# Substitutions in a minibinder against a Streptomyces DUF1963 protein

The target is a DUF1963 domain-containing protein from Streptomyces.

Target sequence: MNRTAWEEASLRLLDDVYAFAATGPSAHPDWRDDVLAVMNHEVDDPRGWNVLDWETDKEERTTAGPSFPFHPPSREILDERLFPVTPETAERLLVTMTYDWGSVPQDEEAAAGANADARTLLSRYGEQISCYSNITRARATPSPDLTDGVDGWVSLTQYDGDFGFVVVSPEEVGVFWSFNPI

Starting binder sequence: SGLEEVKENALKDLKKKLKEGKASPEDQKRAVKSVKEQFDILKELAEKWIEKMVEEGKLTEEEAREEARADVEYRMERNVRKVLNILKNRRQ

Folding the sequences together gives this model.
Amino acid sequence: MNRTAWEEASLRLLDDVYAFAATGPSAHPDWRDDVLAVMNHEVDDPRGWNVLDWETDKEERTTAGPSFPFHPPSREILDERLFPVTPETAERLLVTMTYDWGSVPQDEEAAAGANADARTLLSRYGEQISCYSNITRARATPSPDLTDGVDGWVSLTQYDGDFGFVVVSPEEVGVFWSFNPI
Amino acid sequence: SGLEEVKENALKDLKKKLKEGKASPEDQKRAVKSVKEQFDILKELAEKWIEKMVEEGKLTEEEAREEARADVEYRMERNVRKVLNILKNRRQ
């Protein structure tokens, strides 16, 4: 897969001051430890940051702590607040981030760019992936209806408003989060 | 400046929509703070970008400021929508 295509899709989808996007190796027996390493900024992310997010995140990290934007995470927090979602739902969550957490246009042409970028972003991790999200509708089903956007989350950041997902594959994990300091 | 006008227009729009949505005084204060903070970051990035484009001879200062204003305006409109969606959706 072309890393440049993944980087550009990531920059378009998470082109926001308050976003986190990073990937790291699957190096532990338990994927939660791989996700924690990413959330704690303990990995060299090959390309998960755009220039805007990186500049903002650097400044916030030095004043807000080593796990910014996440409230110091733990395995227990991940177990309690992440729920399985389908890869299609994870793609939809990425698209919803570009539509400011609200409704995605039903006109296929209007959303075609964001949909293509979401597929490109997830294609990095291959076909053997598992996805987990903090959205509360995922408690009931891995494929919740997101037609009207995201309406409920169990926060993993120090802010009241955040949602995202993690993707787990044999070789890498990815962490993709949208938040706002409300 | 043109960027300050973008800020004031975004805050005016936000405050109007918060009133229409009957947001609590606490939520209104936090939303206004969030939008102001995002503008400050965007302004700093825009000013650096303008300086770079002019220094490199790629754009006149007027051209660079017009493009930066449009970009910041677009991003501020998105931030206002995001804040309003968060407040609407967090406990429906």
């Amino acid at each position: 897969m072309n890393r440049t295509a993944w980087e550009e899709a990531s920059l378009r989808l998470l082109d926001d001051v308050y976003a986190f996007a990073a990937t790291g190796p699957s190096a532990h027996p338990d994927w939660r430890d791989d996700v924690l390493a990413v959330m704690n900024h303990e990995v060299d992310d090959p390309r998960g940051w755009n220039v805007l997010d990186w500049e903002t995140d650097k400044e916030e990290r030095t004043t807000a702590g080593p796990s910014f934007p996440f409230h110091p995470p733990s395995r227990e927090i991940l177990d309690e607040r992440l729920f399985p979602v389908t890869p299609e739902t994870a793609e939809r969550l990425l698209v919803t981030m570009t539509y400011d957490w609200g409704s995605v246009p039903q006109d296929e042409e209007a959303a075609a760019g964001a949909n293509a970028d979401a597929r490109t972003l997830l294609s990095r991790y291959g076909e053997q992936i598992s996805c987990y999200s903090n959205i509360t509708r995922a408690r009931a089903t891995p494929s919740p209806d997101l037609t009207d956007g995201v309406d409920g989350w169990v926060s993993l950041t120090q802010y009241d408003g955040d949602f995202g997902f993690v993707v787990v594959s044999p070789e890498e994990v990815g962490v993709f989060w949208s938040f706002n300091p409300i | 400046s043109g960027l300050e006008e973008v800020k004031e227009n975004a805050l005016k729009d936000l405050k109007k929509k918060l009133k229409e949505g009957k947001a609590s005084p606490e939520d209104q204060k936090r939303a206004v703070k969030s939008v102001k903070e995002q503008f400050d970051i965007l302004k700093e990035l825009a000013e650096k970008w303008i300086e770079k484009m002019v220094e490199e001879g790629k754009l006149t200062e007027e051209e660079a400021r017009e493009e930066a204003r449009a970009d910041v305006e677009y991003r501020m409109e998105r931030n206002v929508r995001k804040v309003l969606n968060i407040l609407k959706n967090r406990r429906q």

All structures and binding outcomes here are computed, and none has been tested by experiment.

## Variant 1: R30Q/L42A

The binder carrying R30Q/L42A is predicted to underperform the parent, meaning the best design so far. On binder helix 2, R30 forms a salt bridge with target D160 and a hydrogen bond to the backbone of target I182. Glutamine still rests against I182 but, shorter and uncharged, makes neither polar interaction. Alanine at 42 gives up leucine's packing against target V17.

Elsewhere, binder R75 loses its hydrogen bond to the target D15 backbone, and binder R90 leaves target W153. Either substitution could account for the decline, and neither is kept.

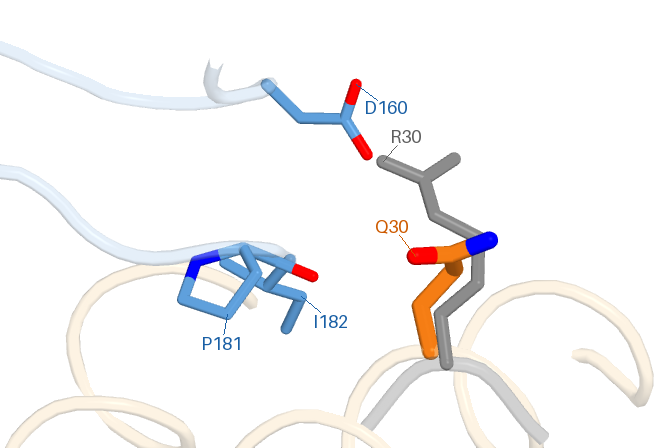
R30Q, with the old side chain in gray, the new one in orange, and target D160, P181 and I182 in blue. The close-ups each come from a single predicted structure, whose polar contacts are dashed; some don't hold up in repeat predictions, and the text doesn't count them.

## Variant 2: S34G/R78E/V83I

With S34G/R78E/V83I, predicted binding goes down sharply. In the parent, binder S34 hydrogen-bonds to target N180 and binder V83 lies against target I182. R78, on binder helix 3, pairs with target D100 and hydrogen-bonds to the backbone of target M97 and T98.

The variant cannot be placed reliably on the target, so its contacts are unknown. Glutamate would plausibly repel D100, though glycine may also loosen helix 2 and isoleucine may crowd its site. The parent stays.

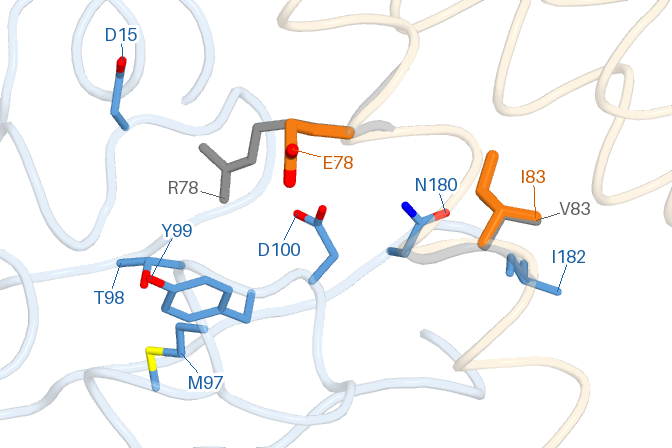
R78E and V83I laid onto the parent's pose, near target M97, T98, D100 and I182.

## Variant 3: K82L/I86V

When K82L/I86V is introduced into the parent, modeled binding is greatly weakened. Both positions lie on binder helix 3. K82 forms a salt bridge with target D16 and runs along target D100 and W101, while I86 nestles among target W101, W153, N180 and I182.

No dependable bound arrangement emerges. Leucine cannot supply lysine's charge, and valine probably fills less of the space beside the tryptophans, but their effects cannot be separated. Both are dropped.

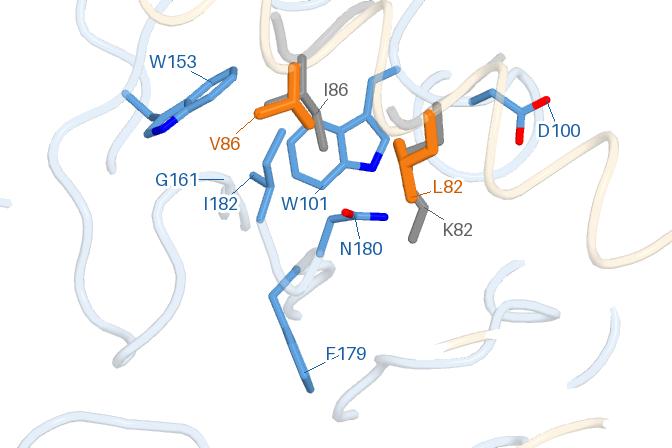
K82L and I86V with target D100, W101, W153, N180 and I182.

## Variant 4: N85L/I86Y

Carrying N85L/I86Y, the binder is expected to fall far short of the parent. Binder N85 donates a hydrogen bond to the backbone of target D100, which a leucine side chain cannot do. Tyrosine brings a large ring and a hydroxyl to the site where binder I86 meets target W101 and W153, and may not fit there. These explanations are tentative because the modeled complex is uncertain. The parent is unchanged.

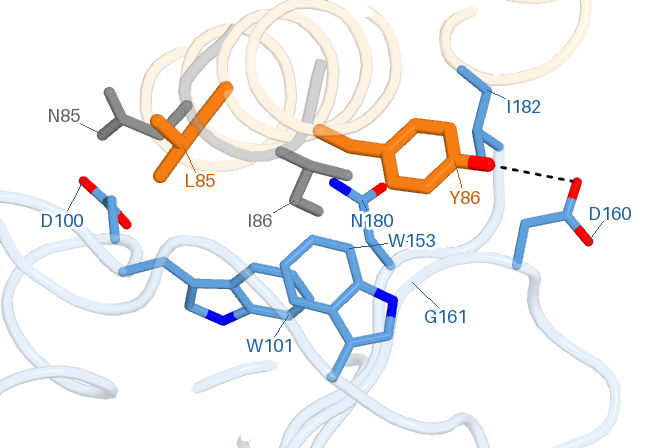
N85L and I86Y with target D100, W101, W153 and I182.

## Variant 5: R30Y/L87W

Computed binding drops steeply with R30Y/L87W. Binder R30 and L87 reach the target's last residue, I182, from helices 2 and 3 respectively. The variant finds no convincing position on the target. Tyrosine lacks the charge that pairs with target D160, and the bulky aromatic rings may crowd I182. Neither substitution is carried forward.

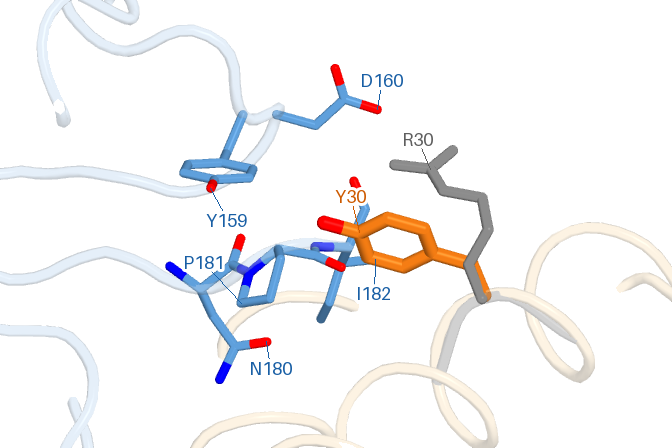
R30Y superimposed on the parent's pose, beside target Y159, D160, P181 and I182.

## Variant 6: R78A/R81A/L87V

Introducing R78A/R81A/L87V leaves predicted binding much weaker. In the parent, binder R78 and R81 sit about a helical turn apart, and both form salt bridges with target D100. Alanines remove those charges and the means to hydrogen-bond to the target backbone at M97 and T98, while valine shortens the side chain facing target I182.

Leaving D100 without its partners is a likely cause, although the model gives no trustworthy placement to check this against. The starting design remains the parent.

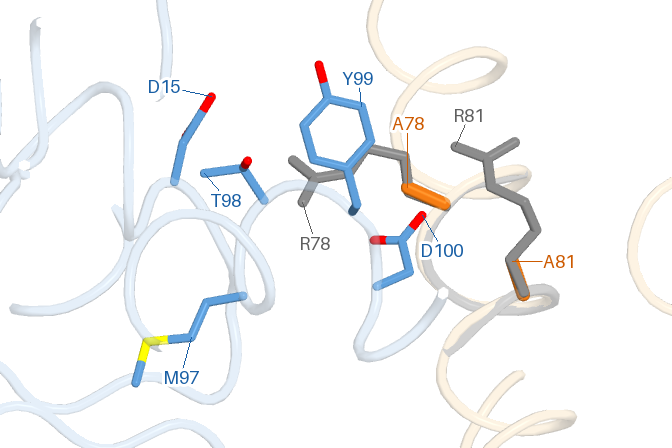
R78A and R81A laid onto the parent's pose, with target D15, M97, T98, Y99 and D100.

## Variant 7: I41Y/Q92N

The binder with I41Y/Q92N is predicted to outperform the parent. On binder helix 2, I41 contacts target V17, and the longer tyrosine keeps that contact while reaching target T56. At the binder's C-terminus, Q92 only grazes target D151, whereas N92 grazes target W153. Binder N89 also gains packing against W153.

Extra contact in either region could explain the gain. Both substitutions enter the new parent.

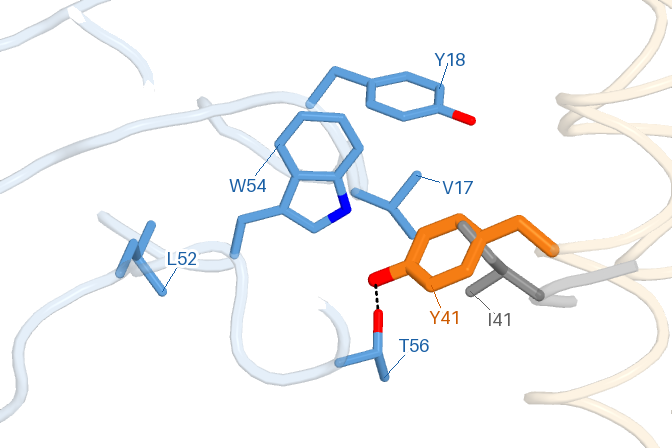
I41Y with target V17, Y18, W54 and T56.

## Variant 8: L45Q/I86A

With L45Q/I86A, modeled binding goes far down. Binder L45, on helix 2, has no persistent target contact, and glutamine there merely brushes target E55. Alanine at 86 still meets target W101 and N180 but loses isoleucine's reach to W153, D160, G161 and I182.

Binder N85 gains packing with target W101, and binder N89 gains a hydrogen bond to that residue's backbone and contact with target V150. These additions apparently cannot offset an underfilled site at 86, though L45Q may share the cost. The pair is discarded.

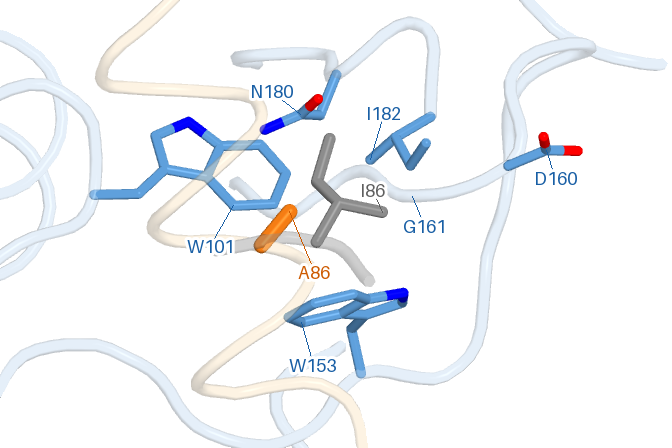
I86A among target W101, W153, D160, G161, N180 and I182.

## Variant 9: N79D/R81F

When N79D/R81F is added to the parent, binding is predicted to weaken severely. Binder N79, on helix 3, lies at the edge of contact with target Y18 and N180, and binder R81 pairs with target D100.

The variant's binding geometry is unresolved. Adding an acid and removing a base both make this helix less positive, which probably suits it poorly to a surface bearing target D16 and D100. The parent is retained.

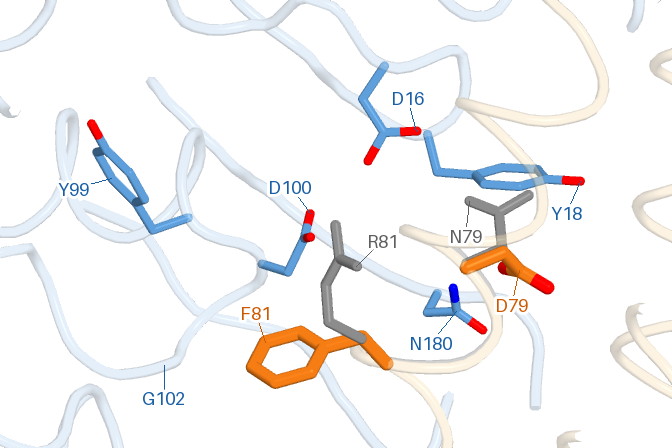
N79D and R81F overlaid on the parent's pose, with target D16, Y18, D100 and N180.

## Variant 10: R78H/R81P

The R78H/R81P binder underperforms the parent by a wide margin in computed binding. Both parent arginines pair with target D100, and R78 also hydrogen-bonds to the target backbone at D15, M97 and T98. Histidine is shorter and mostly neutral, while proline removes a charge and may distort helix 3. No reliable complex is available to distinguish these effects, and neither substitution is kept.

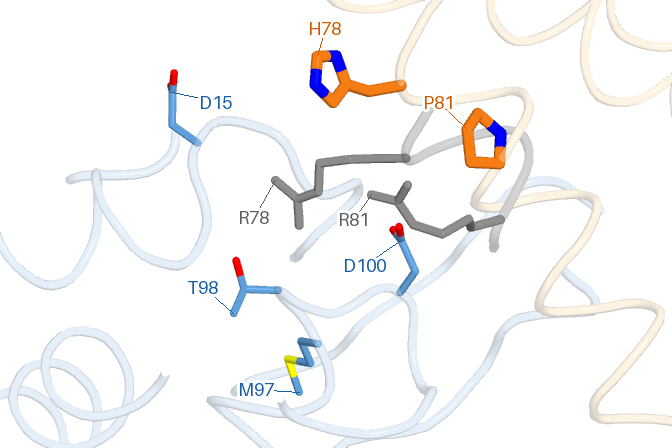
R78H and R81P with target D15, M97, T98 and D100.

## Variant 11: Q38H/E51K

Predicted binding goes up with Q38H/E51K. On binder helix 2, Q38 leans against target Y18. Histidine preserves this packing and adds a hydrogen bond to Y18, a reasonable pairing of a polar ring with a tyrosine.

Binder position 51 makes no lasting target contact as either glutamate or lysine. The charge reversal might still help through the helix's stability or longer-range attraction to the acidic target, so histidine cannot take sole credit. This variant becomes the parent.

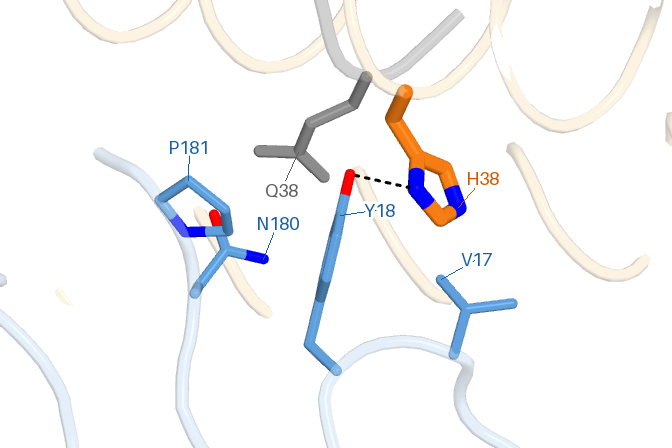
Q38H with target V17, Y18, N180 and P181.

## Variant 12: R30L/A31L

Placing R30L/A31L in the parent weakens modeled binding. Leucine at binder position 30 keeps contact with target I182 but loses the hydrogen bond to its backbone and the salt bridge to target D160. Binder A31 lightly touches I182, yet the larger L31 makes no consistent contact. Binder I86 also separates from target G161, and binder L87 from I182.

As in variant 1, packing alone seems a poor replacement for arginine's polar interactions, although neither variant isolates position 30. The parent stands.

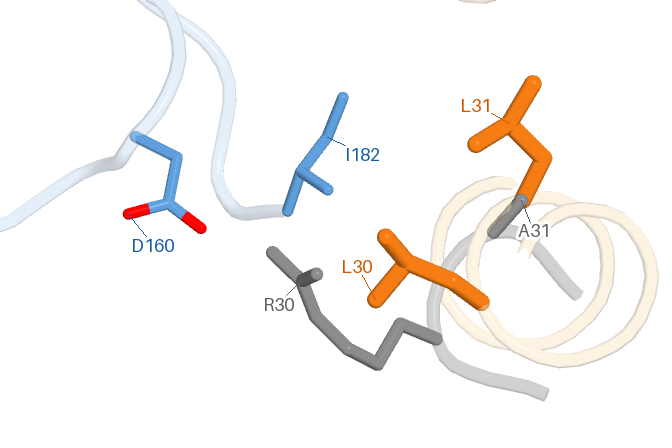
R30L and A31L beside target D160 and I182.

## Variant 13: K82P/I86S

The binder bearing K82P/I86S is expected to bind far less well than the parent. Here binder K82 pairs with target D16, lies along target D100, W101 and N180, and hydrogen-bonds to the target F179 backbone. Proline lacks that reach and charge and tends to break helices. Serine is small and polar for the place binder I86 fills beside target W101 and W153.

Either could be damaging, but the variant's placement is too uncertain to read new contacts. Both are rejected.

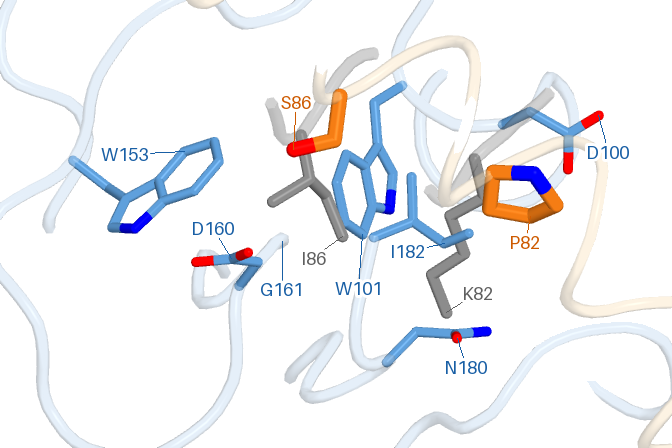
K82P and I86S with target D100, W101, W153, N180 and I182.

## Variant 14: S34A/E37M/Y41I

With S34A/E37M/Y41I, all on binder helix 2, computed binding rises. A34 keeps serine's packing against target I182 but gives up hydrogen bonds to target N180 and the P181 backbone. E37 has no stable target contact, and M37 only skims target Y18 and P181. Back as isoleucine, position 41 contacts target Y18 as well as V17, and binder L45 now meets target W54.

The hydrogen bond from binder H38 to Y18 disappears, as does a backbone hydrogen bond between binder N89 and target G152. Better nonpolar packing, perhaps with alanine's preference for helices, may outweigh these losses. The result also suggests that tyrosine at 41 is dispensable. All three substitutions are carried forward.

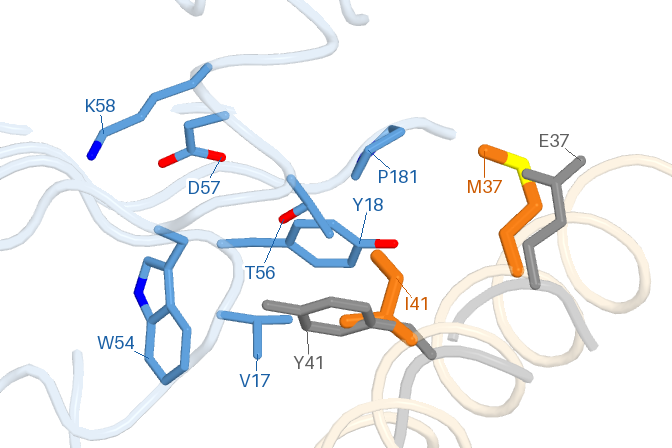
Y41I and E37M with target V17, Y18, W54, T56 and P181.

## Variant 15: H38N/M76Q/N92Q

When H38N/M76Q/N92Q is introduced, predicted binding is weakened. Binder N38 still contacts target Y18, though it offers less surface than histidine. Position 76, on binder helix 3, has no sustained target contact before or after. Binder N92 hydrogen-bonds to the backbone of target D151 in this parent, whereas Q92 only brushes it.

Binder M37 and N89 gain packing with target P181 and V150 respectively, and binder K82 gains a hydrogen bond to target S178. Against that, binder R78, I86 and N89 lose packing with target T98, G161 and W153 respectively. These mixed changes point to no single cause, and the parent is kept.

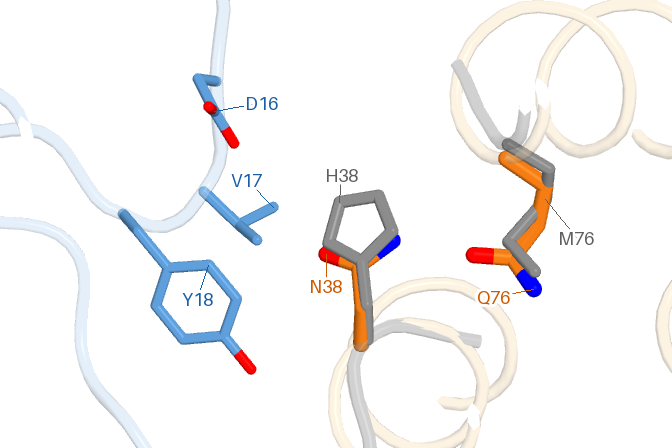
H38N and M76Q with target D16, V17 and Y18.

## The final design

The best design is variant 14, which is predicted to bind far better than the start. It carries S34A/E37M/Q38H/E51K/Q92N, with position 41 restored to isoleucine.

Final binder sequence: SGLEEVKENALKDLKKKLKEGKASPEDQKRAVKAVKMHFDILKELAEKWIKKMVEEGKLTEEEAREEARADVEYRMERNVRKVLNILKNRRN

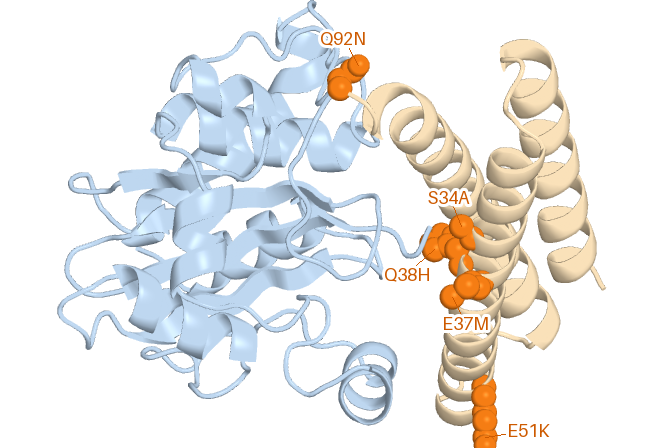
The final complex, with the target in pale blue, the binder in pale orange and side chains that differ from the start as orange spheres.

## What this target wants from a binder

The predictions favor long, positively charged side chains facing the target's aspartates: binder R78 and R81 at D100, K82 at D16, R75 at D15 and R30 at D160. Most also hydrogen-bond to the target backbone. Beside target W101 and W153, they favor isoleucine at binder position 86, since variants with valine, alanine, serine or tyrosine there all fare much worse. Binder L87 packs against target I182, while binder asparagines 79, 85, 89 and 92 supply hydrogen bonds nearby.

Binder helix 2 appears more adaptable. The favored combination has a small alanine at 34 against target I182, histidine at 38 against target Y18, and aliphatic side chains at 41 and 45 against target V17, Y18 and W54.

Every variant combines substitutions, so these preferences are inferences. Taken together, the predictions argue against removing the basic interface residues, adding acids or prolines to the binding stretch of helix 3, resizing position 86, or crowding target I182 with large aromatics.